Mutations in a nanobody designed against the nucleotidase CysQ

The target was a 3'(2'),5'-bisphosphate nucleotidase CysQ family protein from Caulobacteraceae, or possibly one domain of it: PIRVRERPADAVALVSHSISDEDALRLAARNGCTQWQGMDSSLKFCLIAEGRFDAYPRTGPTSEWDTAAGQAVLEAAGGRVLAEDGRPLAYGKPGFLNGPFSAIGA

The starting binder was a 116-residue nanobody: QVQLVESGGGLVQPGGRLRLSCAASGFTFSYSMVQWYRQSPGTERELVAAISPKGSYTDYGDSVKGRFTISRDNAKTTVYLEMNSLKPEDTATYYCSAPGPYEPYWGRGTQVTVSS

Computed backbone of the complex, before any changes:
Amino acid sequence: PIRVRERPADAVALVSHSISDEDALRLAARNGCTQWQGMDSSLKFCLIAEGRFDAYPRTGPTSEWDTAAGQAVLEAAGGRVLAEDGRPLAYGKPGFLNGPFSAIGA
Amino acid sequence: QVQLVESGGGLVQPGGRLRLSCAASGFTFSYSMVQWYRQSPGTERELVAAISPKGSYTDYGDSVKGRFTISRDNAKTTVYLEMNSLKPEDTATYYCSAPGPYEPYWGRGTQVTVSS
Repeated sequence: PIRVRERPADAVALVSHSISDEDALRLAARNGCTQWQGMDSSLKFCLIAEGRFDAYPRTGPTSEWDTAAGQAVLEAAGGRVLAEDGRPLAYGKPGFLNGPFSAIGA
Repeated sequence: QVQLVESGGGLVQPGGRLRLSCAASGFTFSYSMVQWYRQSPGTERELVAAISPKGSYTDYGDSVKGRFTISRDNAKTTVYLEMNSLKPEDTATYYCSAPGPYEPYWGRGTQVTVSS
């Protein structure tokens, strides 16, 4: 069984490889992280669920198809996926589009 | 295969200077924060310096602020640590490290010895 990790003092956010250092710092800080790592892989949810990294903030558009399986895995491991308003990312939305979200371990 | 290879260590007198290099391969270097750590026998590993993927942000341990400078050259996939005003307390094995998808990547280390 996989489990999100206890959040370390030097928590690491997974971000797009193309993001600027300034934007990455801002997104990481919003999620309680002091470090960040660029990642192109759809594995970001799984890596947080396995306790390897701590947050995945996303500002660009996604479809519900892009997030549903990863969200299920992360939630089963004790994490959460939150919309911009702090509520859980919901499904069945018009057009099946997500706004910004943060996928969070502990 | 991921490799981090440190070099540039050596014996130097107090007040001296050294420049360490960490050559990286086998992963996408420009996506990664990189840190320098050091460890003396009988102590825990200590963060020395950190640098952001694009090089815009740096951070330093309190004991080295103002004396050490971290930098990177993404075209050469190399991180540097310029060490000035060296003290006997800086004697340690220095390691570079980067986050990995399953565990951090570590180099084998390079020895720095500051002695009269």

The site centred on a target strand running from Gln35 through Trp36 and Gln37 to Gly38. It also included helical residues Asp21 and Leu25, strand residue Val12, and loop residues His17, Arg52 and Phe53. Of the nanobody's binding loops, CDR1 lay along the central strand, CDR2 gathered around target Asp21, and CDR3 reached target Arg52.

All structures and effects on binding described here were calculated, and none was measured. Residues are numbered sequentially along each chain, not by an antibody scheme. Each trial was made from and compared with the best design so far, called the reference.

Trial 1. Met33→Ser in CDR1 decreased predicted affinity. The methionine had rested against target Gln35 and Trp36, and the variant could not be placed reliably on the target. Loss of that nonpolar packing may have been responsible in this sequence background. The starting design remained the reference.

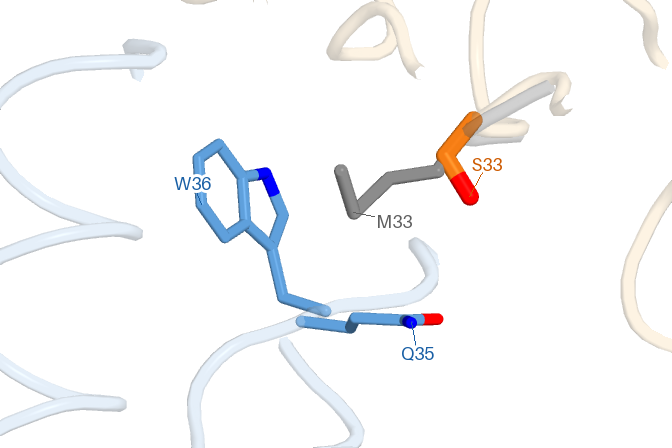
Met33→Ser, overlaid on the reference pose near target Gln35 and Trp36, with the old side chain gray, the new one orange and target residues blue. These views use one predicted model apiece and draw its polar contacts as dashes; a bond that most other predictions lack is treated as absent in the text.

Trial 2. Met33→Val in CDR1 and Ser52→Lys in CDR2 together gave a poorer predicted binder and were discarded. Binder Ser52 had hydrogen-bonded to target Asp21 and fitted against target Trp36, which binder Met33 also touched. No dependable binding arrangement emerged. Lysine can pair with aspartate but may have been too long here, although its effect could not be separated from that of the valine.

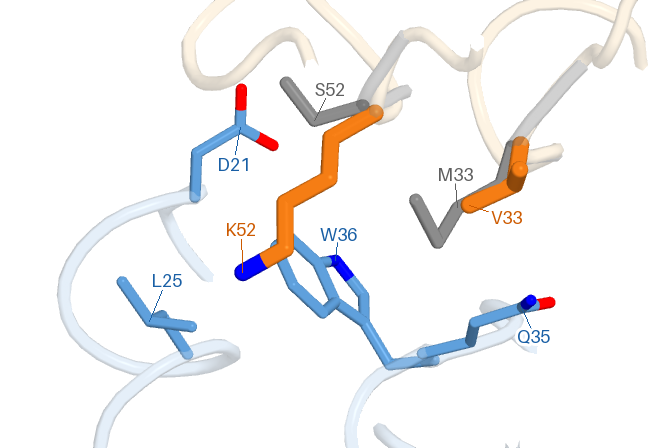
Met33→Val and Ser52→Lys, overlaid on the reference pose, with target Asp21, Leu25, Gln35 and Trp36.

Trial 3. With Pro101→Asn in CDR3, computed binding went down, and the reference was unchanged. The proline had only grazed target Arg52 and Phe53, yet its replacement left the binder's position uncertain. Such light contacts did not explain the result, though the proline ring may have helped to shape the loop.

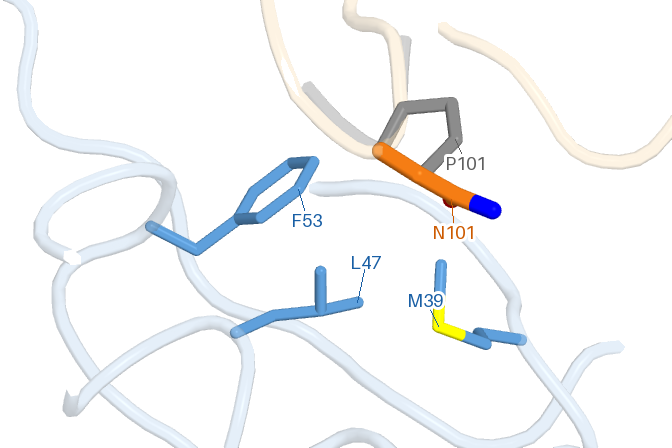
Pro101→Asn beside target Met39, Leu47 and Phe53.

Trial 4. Tyr102→Gln in CDR3 increased predicted affinity, and the variant became the reference. The tyrosine had leaned on target Arg52. The glutamine instead used its backbone to form hydrogen bonds with target Arg5 and with the backbone of target Arg52. The benefit therefore seemed to come from how the loop sat against the target, more than from the new side-chain amide.

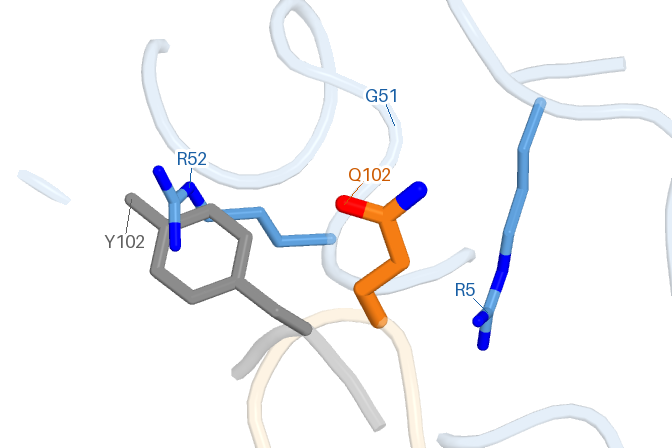
Tyr102→Gln, with the earlier binder overlaid on the new pose, near target Arg5, Gly51 and Arg52.

Trial 5. Pro99→Ala and Pro104→Arg, both in CDR3, made predicted binding stronger and were carried forward. Pro99 had contacted target Val12 and Gln35, whereas Ala99 met target Phe53. Pro104 had lacked a consistent partner, while Arg104 hydrogen-bonded to target Gln35. Binder Gln35 and Tyr37 also gained hydrogen bonds to that glutamine, and binder Tyr57 settled against target Trp36. In exchange, binder Pro101 lost its packing with target Arg52 and Phe53, and binder Gln102 lost its bond to target Arg5. The pair plausibly shifted the interface toward the central strand, but neither mutation could be credited alone.

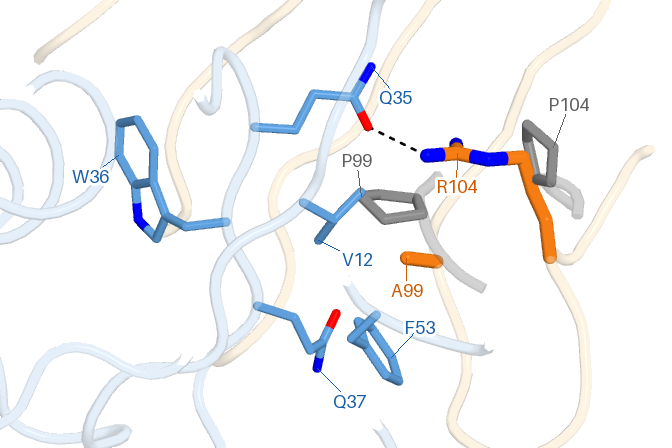
Pro99→Ala and Pro104→Arg with target Val12, Gln35, Trp36, Gln37 and Phe53.

Trial 6. Met33→Ser and Gln35→Thr in CDR1 produced a better predicted binder, which became the reference. Ser33 still touched target Gln35, but exchanged the methionine's packing on target Trp36 for hydrogen bonds to that residue's backbone, including a main-chain pairing. Thr35 preserved the hydrogen bond to target Gln35. Binder Tyr57 moved from target Trp36 to Asp21 and Glu22, binder Ala99 gained contact with target Val12, and binder Tyr37 lost its bond to target Gln35. Shorter side chains may have let the backbones approach each other. Because Met33→Ser alone had lowered predicted affinity in trial 1, its effect apparently depended on Thr35, the intervening CDR3 mutations, or both.

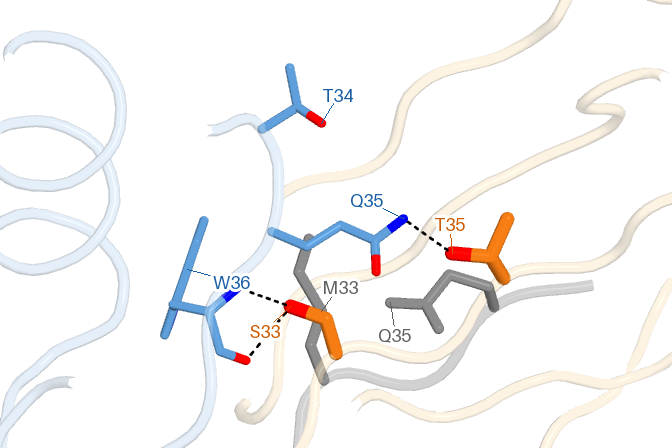
Met33→Ser and Gln35→Thr along target Thr34, Gln35 and Trp36.

Trial 7. After Tyr31→Gln in CDR1 and Glu103→Tyr in CDR3, predicted affinity decreased sharply, and neither was kept. Tyr31 had covered target His17 and Gly38 and paired with the Gly38 backbone, while Glu103 had lain against target Arg52. The variant yielded no trustworthy complex. Removing the aromatic ring at 31, or the negative charge beside the arginine, could each have contributed.

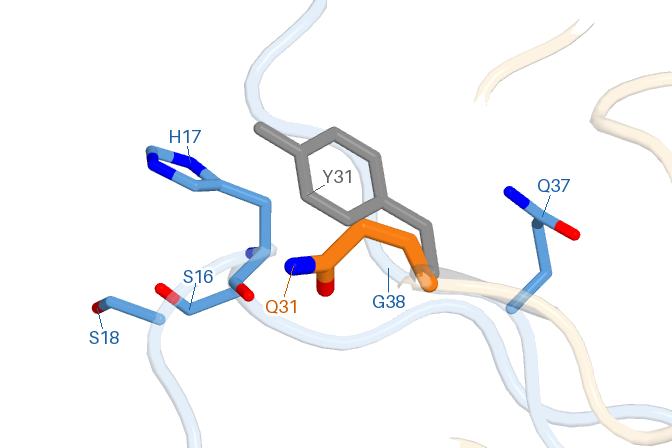
Tyr31→Gln near target Ser16, His17, Ser18, Gln37 and Gly38.

Trial 8. Ala99→Pro, a return to the starting residue in CDR3, made predicted binding much weaker. The proline retained the alanine's contact with target Val12 and added target Phe53. Hydrogen bonds also appeared from binder Lys54 to the target His17 backbone, and from the binder Gln102 backbone to target Arg52. These gains did not account for the outcome, which may have reflected proline's restricted backbone geometry. Ala99 stayed in the reference.

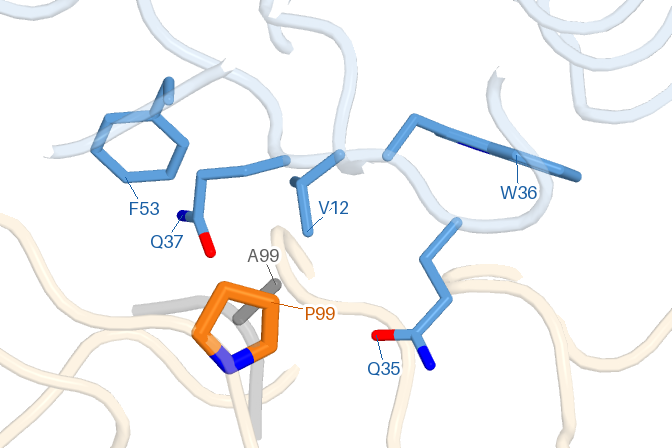
Ala99→Pro among target Val12, Gln35, Trp36, Gln37 and Phe53.

Trial 9. Ser52→Val in CDR2 sent computed binding far down and was dropped. Valine lacks the hydroxyl with which serine could bond to target Asp21, and it adds a branch beside target Trp36. Either feature could have disturbed the loop, but the modelled complex was too uncertain to show new contacts.

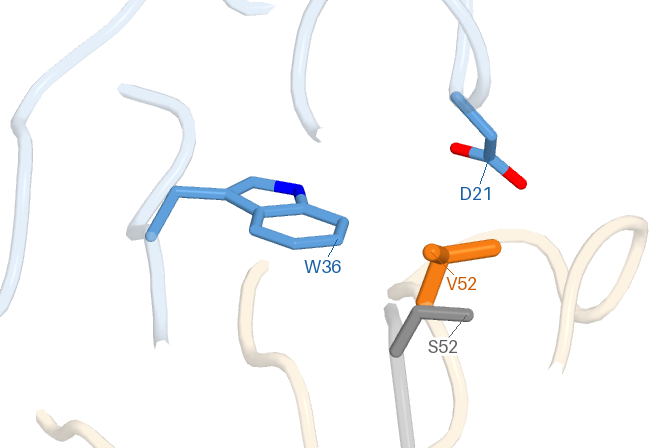
Ser52→Val next to target Asp21 and Trp36.

Trial 10. Ser32→Thr in CDR1 with Gln102→Leu in CDR3 gave a much poorer predicted binder, so the reference stood. Ser32 had hydrogen-bonded to target Gln37, while Gln102 by now only brushed target Leu47, Arg52 and Phe53. The variant had no well-defined position. Threonine's extra methyl group may have crowded the strand, or leucine may have altered CDR3; the trial did not distinguish these possibilities.

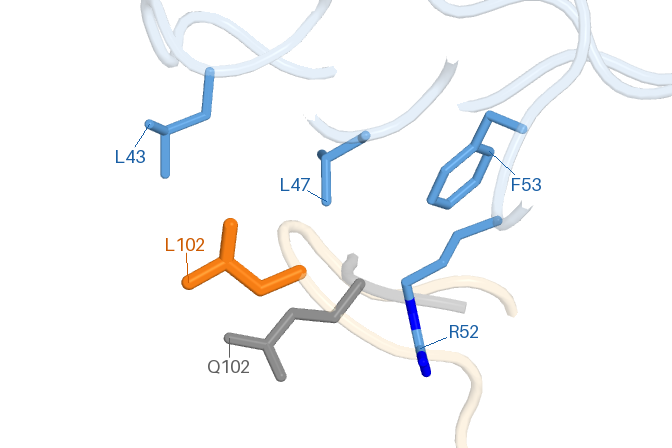
Gln102→Leu with target Leu43, Leu47, Arg52 and Phe53.

Trial 11. Gly100→Ser and Gln102→Tyr in CDR3 greatly decreased predicted affinity and were set aside. Gly100 had made only glancing contact with target Gln37 and Phe53, Gln102 was similarly loose, and no reliable interface was found for the pair. The return of tyrosine was consistent with trial 4, but the loop may also have needed glycine's flexibility.

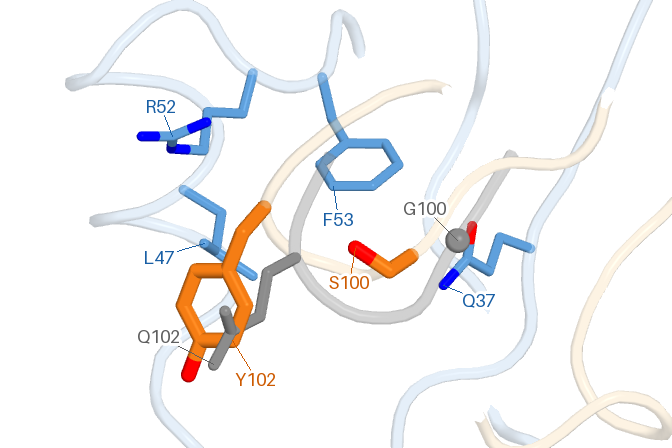
Gly100→Ser and Gln102→Tyr near target Gln37, Leu47, Arg52 and Phe53.

Trial 12. With Ser52→Gln in CDR2, predicted binding was far weaker, and serine was retained. The variant's placement was unresolved. Glutamine can donate hydrogen bonds, so polarity alone appeared insufficient at this position. Together with the valine and lysine variants, this suggested that the space by target Asp21 and Trp36 suited a side chain both small and polar.

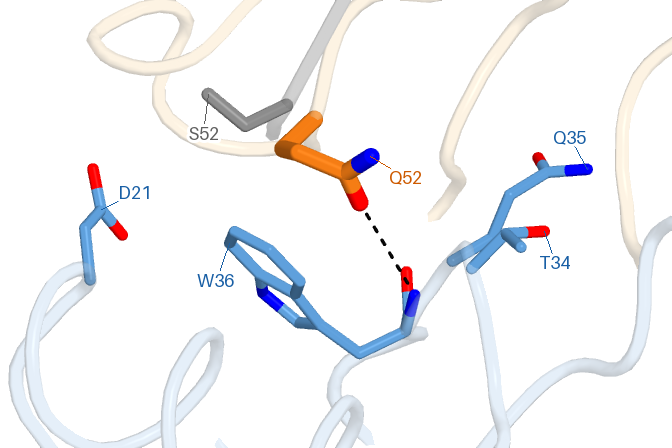
Ser52→Gln with target Asp21, Thr34, Gln35 and Trp36.

Trial 13. Computed binding went down steeply with Pro53→Arg in CDR2, which was not adopted. The proline had sat against target Trp36, and the arginine variant gave no credible arrangement. A long, charged side chain probably replaced this compact contact poorly, and it may also have loosened the turn that held target Asp21.

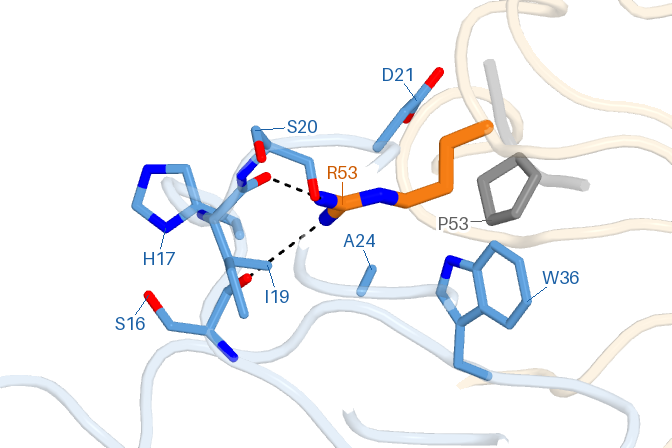
Pro53→Arg near target His17, Ile19, Asp21 and Trp36.

Trial 14. Pro101→Trp and Glu103→Trp in CDR3 made a far poorer predicted binder and were rejected. Pro101 had skimmed target Gln37, Met39, Leu47 and Phe53, and Glu103 had contacted target Arg52. Although this patch was partly hydrophobic, the tryptophans found no convincing fit. Excess bulk or loss of the acidic side chain were possible causes.

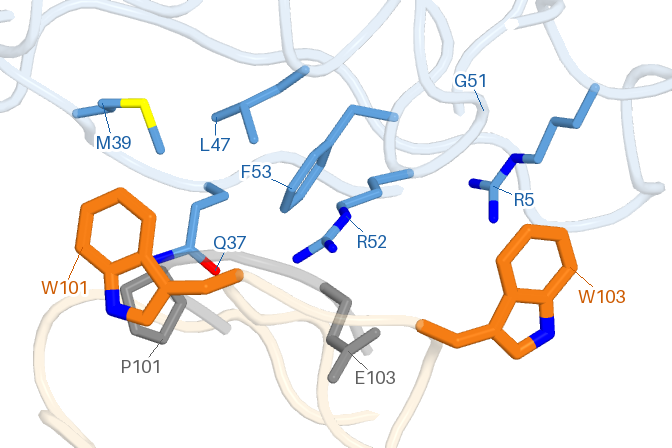
Pro101→Trp and Glu103→Trp with target Gln37, Met39, Leu47, Arg52 and Phe53.

Trial 15. Thr35→Asn in CDR1 caused a large decrease in predicted affinity, leaving the reference as it was. The threonine's hydrogen bond to target Gln35 gave way to a marginal contact. Binder Arg104 gained a salt bridge with target Asp10, which evidently did not compensate. Asparagine's polar groups were probably less well positioned than the threonine hydroxyl.

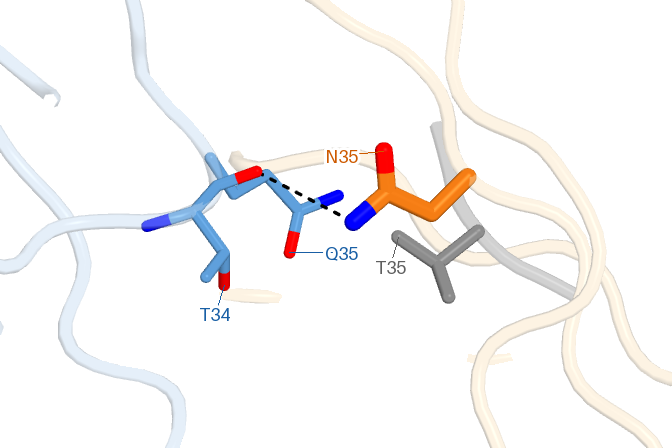
Thr35→Asn beside target Thr34 and Gln35.

Trial 16. With Val34→Met in CDR1 and Pro101→Asp in CDR3, computed binding went up, and both were kept. Neither residue at position 34 engaged the target consistently, and Asp101, like the proline, only lightly touched target Gln37, Met39, Leu47 and Phe53. The contacts thus left the gain unexplained. Altered packing within the nanobody or added negative charge in the vicinity of target Arg52 might have helped, but neither mutation was tested alone.

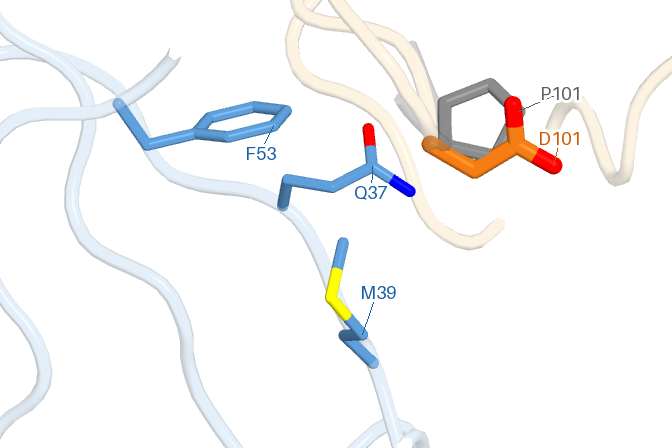
Pro101→Asp near target Gln37, Met39 and Phe53.

The design from trial 16 was the best overall, with a confidently modelled interface and far stronger predicted binding than the start. It carried Met33→Ser, Val34→Met, Gln35→Thr, Pro99→Ala, Pro101→Asp, Tyr102→Gln and Pro104→Arg.

Its sequence was: QVQLVESGGGLVQPGGRLRLSCAASGFTFSYSSMTWYRQSPGTERELVAAISPKGSYTDYGDSVKGRFTISRDNAKTTVYLEMNSLKPEDTATYYCSAAGDQERYWGRGTQVTVSS

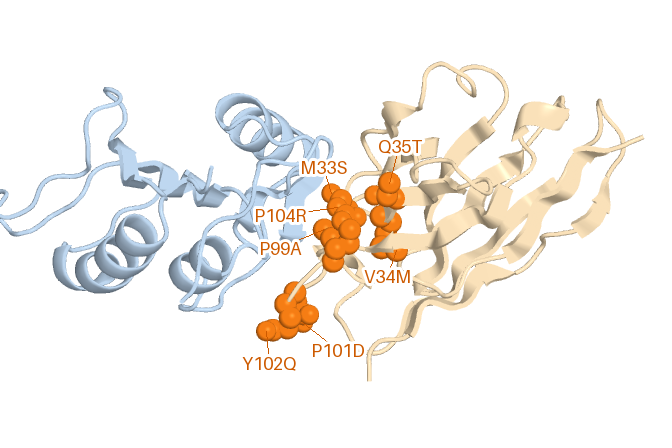
The whole final complex, with the target pale blue, the binder pale orange and side chains that differ from the start as orange spheres.

The predictions favored a binder that followed the target's central strand with short, hydroxyl-bearing CDR1 side chains. Binder Ser32 bonded to target Gln37, Ser33 to the target Trp36 backbone, and Thr35 to target Gln35, while aromatic Tyr31 covered target His17 and Gly38. Ser33 was favored only in the company of Thr35 and the revised CDR3. In CDR2, the preference was for small, polar Ser52 and compact Pro53 against target Trp36. Binder Ser52, Ser56 and the backbone of residues 54 to 56 surrounded target Asp21 with hydrogen bonds, and binder Tyr57 lay along the target helix.

In CDR3, the predictions favored alanine at 99 against target Val12 and glutamine over tyrosine at 102. The final interface also had hydrogen bonds from the binder Gly100 backbone to target Gln37, from binder Arg104 to target Gln35, and from framework Tyr37 to target Asp10. The clearest binder changes to avoid were larger side chains at 52, arginine at 53, asparagine at 35 or 101, and proline at 99. Aromatic residues at 101 or 103 were also disfavored, though only tested in pairs of mutations. Overall, predicted affinity tended to benefit from well-placed hydrogen bonds more than from added bulk.